The starting design is an 84-residue minibinder that lays its second and third helices across strands and loops of its target, a molybdopterin oxidoreductase from the FCB group. The target sequence used here may be a single domain of that protein.

Target sequence: MSHINTKDIVCIVCPVGCKLTIEKSGDEYLVKGNKCKRGYDYAIEELTHPTRMLTSTVKLTGSHHVRLPVHSSVPIPKDLIFKAMNVINACTVKAPVRTGEVLIENILNTGVNICSSRTIE

Starting binder sequence: DRLRRIFKRVFAEIKDEELLSQFFNNVVALWEDFENSGGKISKEDFKEDVLAIAEILKLNLPKKERKLFIERVEEFIEELLASQ

A model of the two together, with the target as the first chain:
Amino acid sequence: MSHINTKDIVCIVCPVGCKLTIEKSGDEYLVKGNKCKRGYDYAIEELTHPTRMLTSTVKLTGSHHVRLPVHSSVPIPKDLIFKAMNVINACTVKAPVRTGEVLIENILNTGVNICSSRTIE
Amino acid sequence: DRLRRIFKRVFAEIKDEELLSQFFNNVVALWEDFENSGGKISKEDFKEDVLAIAEILKLNLPKKERKLFIERVEEFIEELLASQ
Repeated sequence: MSHINTKDIVCIVCPVGCKLTIEKSGDEYLVKGNKCKRGYDYAIEELTHPTRMLTSTVKLTGSHHVRLPVHSSVPIPKDLIFKAMNVINACTVKAPVRTGEVLIENILNTGVNICSSRTIE
Repeated sequence: DRLRRIFKRVFAEIKDEELLSQFFNNVVALWEDFENSGGKISKEDFKEDVLAIAEILKLNLPKKERKLFIERVEEFIEELLASQ
């Protein structure tokens, strides 16, 4: 069973707070621990809203480097990746920058920040 | 172009199209910066930039696939820089 993707979550749709186990086997999802259909639906929605780490570049001034690699502080919704990259590619920052420095806050109202991946003096 | 040909060959086994699209878009931008720098951006600087991108993107892969991805990224960098 170590090759089956599993995820444990706590259902918030009712006061019981069921602990749900979601297993993906091939193309099927198995939900265990739900006490009602709404708990099942909640588990499926959590599993099917994928997030991904984002990488991109911003324009850099004040250096002979013209582009600066940047990354999201945490994963963002997968369907926003390329919209976010378009926003980031249009941004300009000025050297110096340090690794981990927040360059863009709350990208696309996701609550996620975009940070420098490099230090450039 | 040469960058695209090397990319397609080296990453032929990687099936995550979104990851490869993110990687390719970033590398094109960094490669243009490197080529237009007149030697001010070293080969090592370029390699570090691409690896910084790759180290973040590998987090989007299952752990068992990450080593292969990084190996392909390193092969890609070596081939791209070999003609410089």

In binder helix 2, Gln22 and Asn26 hydrogen-bond to target Thr55, and Asp33 to the backbone of target Arg67. Helix 3 gathers Ile53, Ile56 and Leu57 around the same threonine, while its Glu48 and Asp49 form salt bridges with target Arg118. The loop between these helices passes target His64.

Each mutant is built on the best design so far, called the reference, and compared with it. All structures and changes in binding described here are predictions of a computational model, not experimental observations.

L57F is predicted to be strongly deleterious. In the reference, Leu57 of binder helix 3 rests against target Thr55, but with phenylalanine there the model cannot place the binder reliably. The rigid, larger ring may not fit among the side chains already crowded around that threonine.

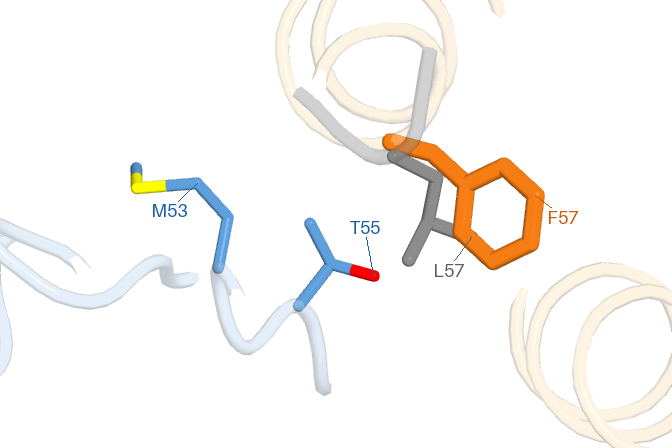
L57F near target Met53 and Thr55, with the old side chain gray, the new one orange and target residues blue. Each close-up shows one of several predicted models, with close polar atoms joined by dashes; the description keeps to bonds found in a majority of the models.

I56L, one position earlier in the helix, ranks far worse than the reference. Binder Ile56 touches target Met53, Thr55 and His71, whereas leucine lets go of the methionine. Binder Ile53 also loses target Thr55, although binder Gln22 gains target Met85. Leucine and isoleucine are the same size, so the likely issue is shape: moving the branch away from the backbone seems to loosen the local packing.

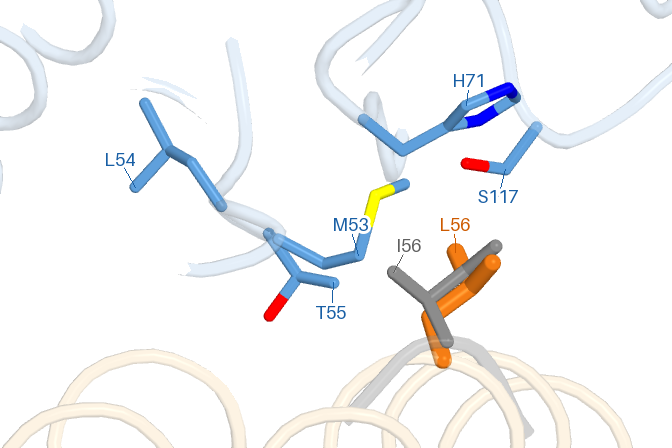
I56L beside target Met53, Thr55 and His71.

With I53Y, predicted binding is greatly reduced. Binder Ile53 sits against target Thr55 and Pro69; tyrosine keeps the proline but trades Thr55 for target Ser56 and Thr57. Binder Leu30 loses its own contact with Thr57, and binder Gln22 leaves target Ile81. The ring plausibly intrudes on space that helix 2 uses, and a new salt bridge from binder Asp33 to target Arg67 does not compensate.

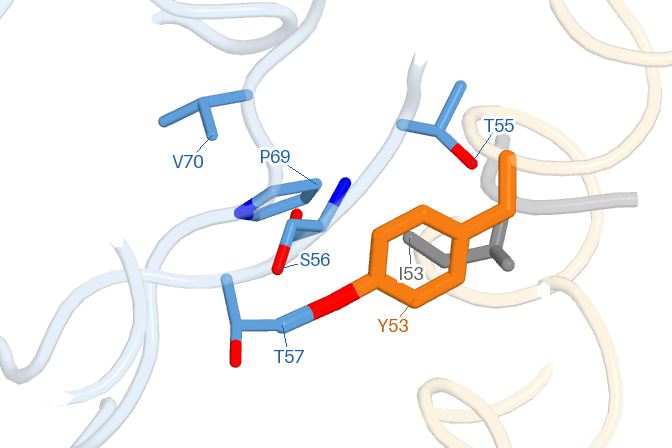
I53Y with target Thr55, Ser56, Thr57 and Pro69.

The D33Y/N60H mutant is much less likely to bind, by the model. In the reference, binder Asp33 and Asn60 hydrogen-bond to the backbone of target Arg67 and Met53, respectively. The mutant has no dependable bound arrangement. Replacing short polar groups with rings may disrupt these bonds, but the effects of the two swaps cannot be separated.

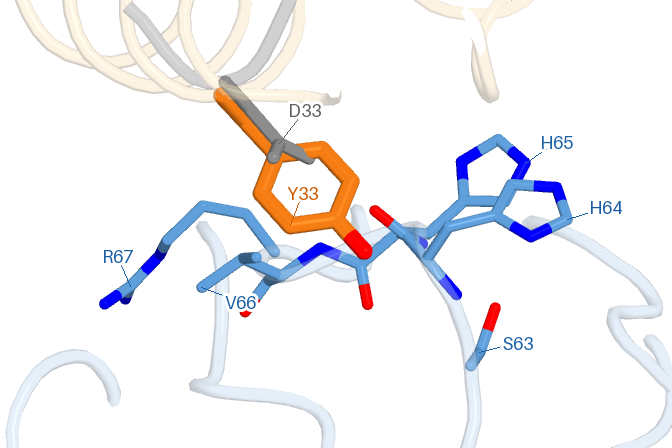
D33Y overlaid on the reference pose, near target His65, Val66 and Arg67.

E18K/A52V ranks far worse. Glu18, in binder helix 2, normally lies against target Lys78 and Phe82, while Ala52 in helix 3 only grazes target Ser117. The model finds no convincing placement for this mutant. Repulsion between the new lysine and target Lys78 is one possible cause, and crowding by the branched valine is another.

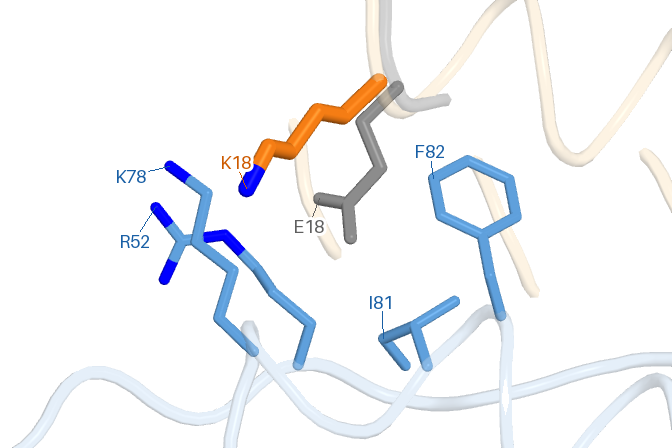
E18K near target Lys78, Ile81 and Phe82.

A52Y is predicted to be deleterious. The tyrosine reaches target His71 and Ser117, making fuller contact than alanine did. However, the salt bridge from binder Glu48 to target Arg118 disappears, binder Asp45 leaves target His65, and binder Asp49 leaves target Pro69. The bulky ring appears to gain its contacts at the expense of the preceding turns of helix 3.

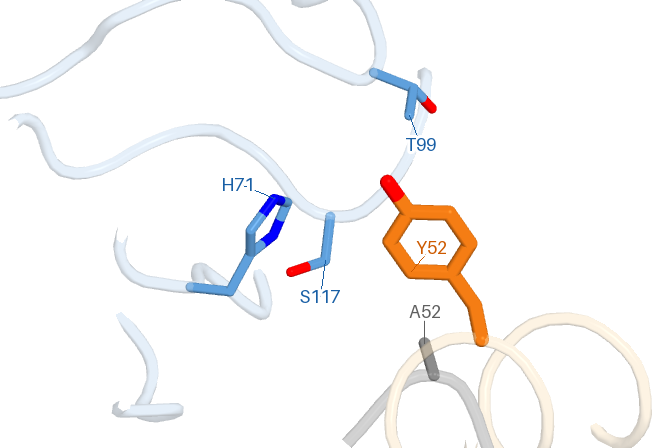
A52Y with target His71, Thr99 and Ser117.

I56V leaves predicted binding essentially unchanged, and the swap is not kept. Valine preserves the contacts with target Met53, Thr55 and His71. Elsewhere, binder Gln22 gains target Met85 and binder Asn26 loses a hydrogen bond to target Thr55. Valine, like isoleucine and unlike leucine, branches at the beta carbon, which suggests that branching matters more than length here.

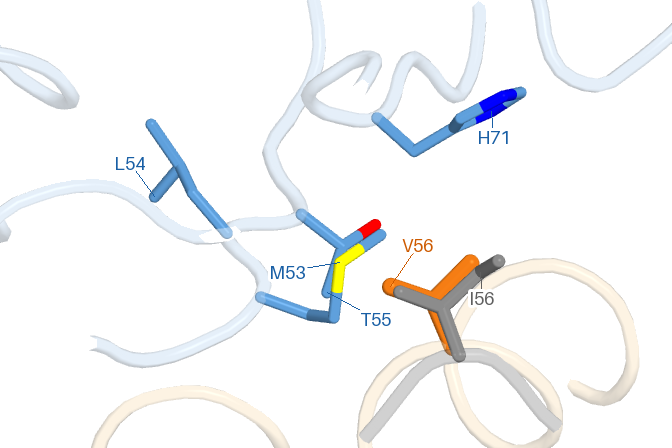
I56V against target Met53, Thr55 and His71.

K40I, in the binder's connecting loop, is predicted to be neutral. Either side chain leans on target His64, and the only contact lost is between binder Leu30 and target Thr57. The histidine seems content with a hydrocarbon surface, with or without a charge at its tip. The reference retains lysine.

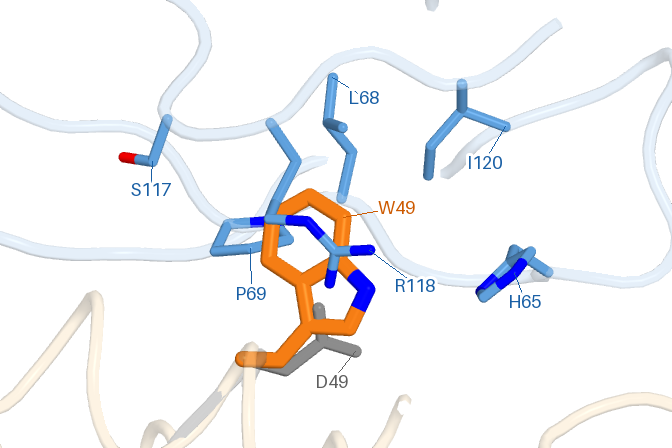
K40I next to target His64.

N60E ranks about level with the reference and is not carried forward. Glutamate keeps the hydrogen bond to the backbone of target Met53 and adds a salt bridge with target Arg52. Binder helix 2 also gains contacts with target Met85 and Arg67, while binder Leu59 loses Met53. The gains and the loss may cancel, or the new charge pairing may be worth little, as is common where water competes for it.

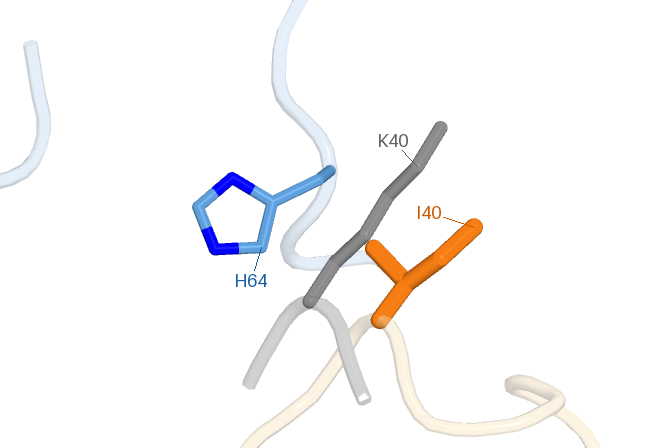
N60E alongside target Thr51, Arg52 and Met53.



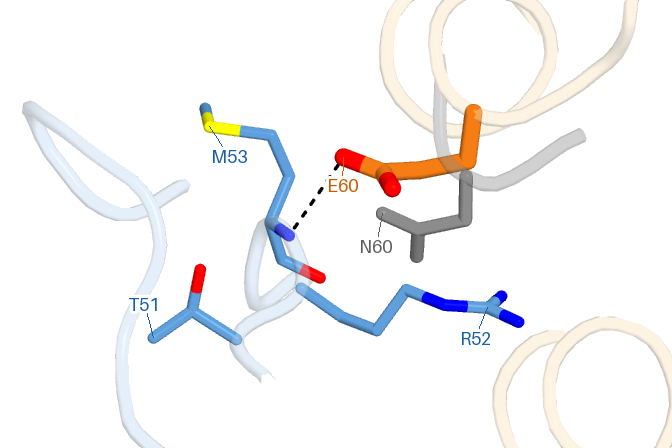
With I41V, predicted binding is improved, and this mutant becomes the reference. Both isoleucine and valine at this binder loop position make only glancing contact with target His64 and His65. What changes is that binder Ala52 now meets target Arg118. A smaller loop residue might let helix 3 settle differently, but the contacts do not clearly explain the gain.



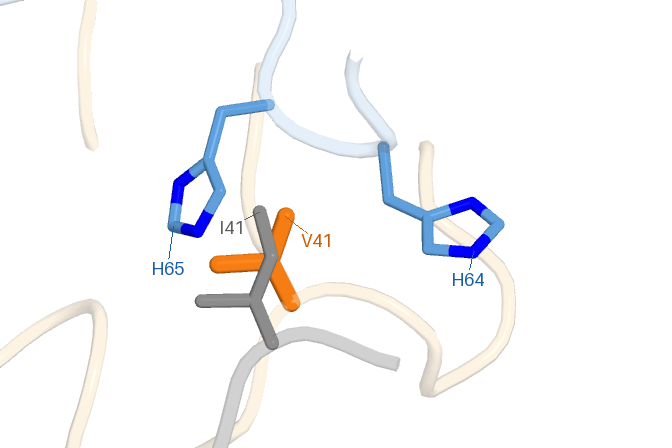
I41V near target His64 and His65.

N25Q/I56L ranks worse than the new reference. In binder helix 2, the longer Gln25 lies against target Phe82 and Met85, which asparagine only brushed. Binder Leu56 again misses target Met53. Binder Asn26 and Asp49 gain contacts, but a hydrogen bond from binder Gln22 to target Thr55 and the salt bridge from binder Glu48 to target Arg118 are among the losses. Leucine is the likelier culprit given its earlier result, though N25Q is not tested alone.

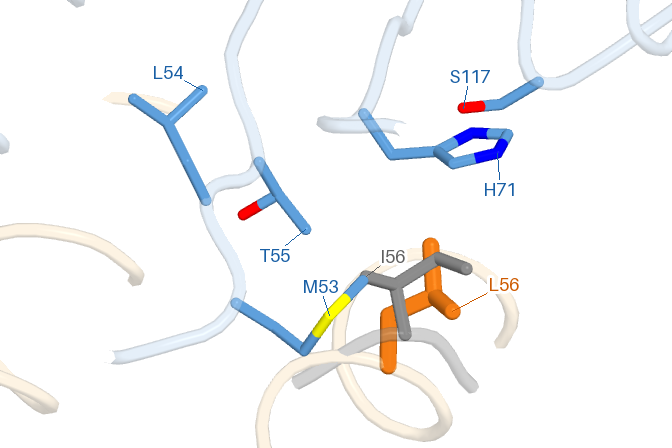
The I56L swap of N25Q/I56L, with target Met53, Thr55 and His71.

D45T/D49Y sharply reduces predicted binding. In binder helix 3, Tyr49 hydrogen-bonds to target His65 and touches target Pro69 and Arg118, but cannot form aspartate's salt bridge with the arginine. Binder Thr45 hardly reaches His65, binder Ala52 loses Arg118, and helix 2 rearranges its contacts. Removing two negative charges near the arginine probably costs more than the ring returns.

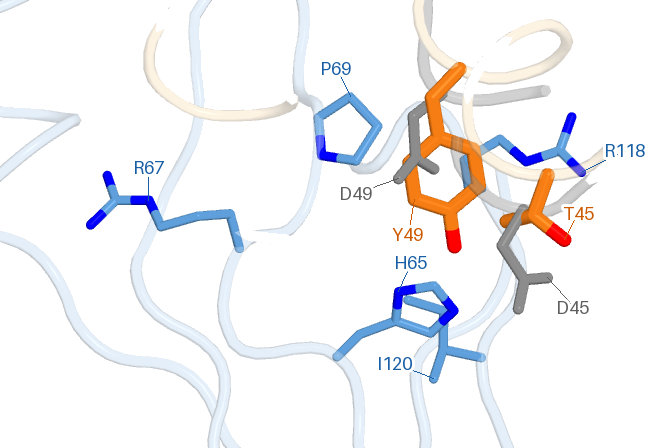
D45T and D49Y with target His65, Pro69 and Arg118.

By the model, D45S/L59A is far less likely to bind. Binder Ser45 makes a hydrogen bond to target His65, where aspartate simply rested against it, and binder Asn26 gains one to the backbone of target Ser56. At the other end of helix 3, Ala59 nearly loses the contact that leucine had with target Met53. Lost hydrophobic cover, lost charge or both could be responsible.

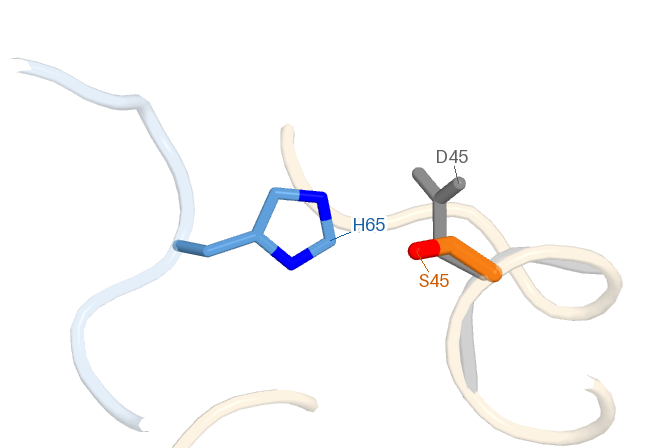
D45S beside target His65, with the reference binder overlaid on the mutant's pose.

N26D/D33F is predicted to be highly deleterious. In the current reference, binder Asn26 hydrogen-bonds to the side chain and backbone of target Thr55, and binder Asp33 to the backbone of target Val66. No trustworthy complex emerges for the mutant. Phenylalanine's side chain cannot replace that backbone bond, and the result echoes the mutant containing D33Y, but neither ring is tested alone.

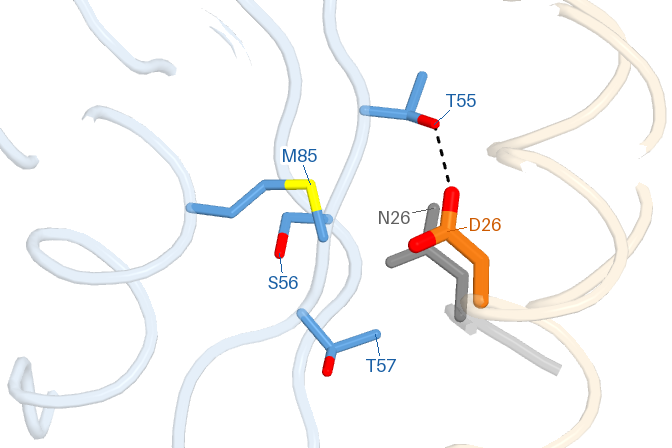
N26D among target Thr55, Ser56, Thr57 and Met85.

N26D/D33Q ranks better and becomes the reference. Binder Gln33 hydrogen-bonds to the backbone of target Val66 and Arg67 and also touches target His65. Binder Asp26 keeps the bond to the side chain of target Thr55 but not to its backbone. Binder Leu30 gains target Pro69, while the start of helix 2 loses packing against target Lys78, Ile81 and Phe82. This mutant differs from the previous one only at binder position 33, so glutamine is clearly favored over phenylalanine, probably because its amide can both donate and accept hydrogen bonds. Whether N26D itself helps is unresolved.

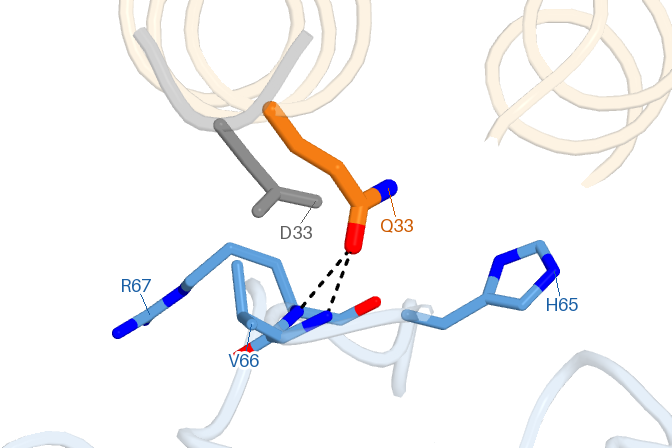
D33Q with target His65, Val66 and Arg67.

The best design overall carries N26D/D33Q/I41V. It ranks far better than the starting design, and its interface is predicted with confidence.

Final binder sequence: DRLRRIFKRVFAEIKDEELLSQFFNDVVALWEQFENSGGKVSKEDFKEDVLAIAEILKLNLPKKERKLFIERVEEFIEELLASQ

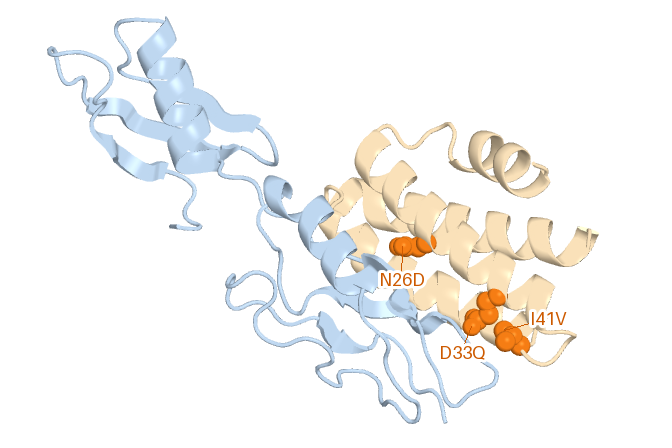
The final complex, with the target pale blue, the binder pale orange and the N26D, D33Q and I41V side chains as orange spheres.

Against this target, the predictions favor a closely fitted aliphatic patch, made of binder Ile53, Ile56, Leu57 and Leu59, over target Met53, Thr55, Pro69 and His71. Binder position 56 does best with beta-branched isoleucine or valine, and poorly with leucine. Aromatic swaps at binder positions 52, 53 and 57 are disfavored even when they add contacts.

Around that patch, the predictions favor polar side chains at binder positions 22 and 26 that hydrogen-bond to target Thr55, and glutamine at binder position 33 to engage the backbone of target Val66 and Arg67. The best design keeps binder Glu48 and Asp49 facing target Arg118, and binder Glu18 facing target Lys78. In the binder loop, valine is preferred to isoleucine at position 41, while K40I and the helix 3 swap N60E make little difference. Rings at binder positions 33 or 49, charge reversal at 18, loss of the acid at 45 and shortening at 59 also look best avoided, although that evidence comes only from paired swaps.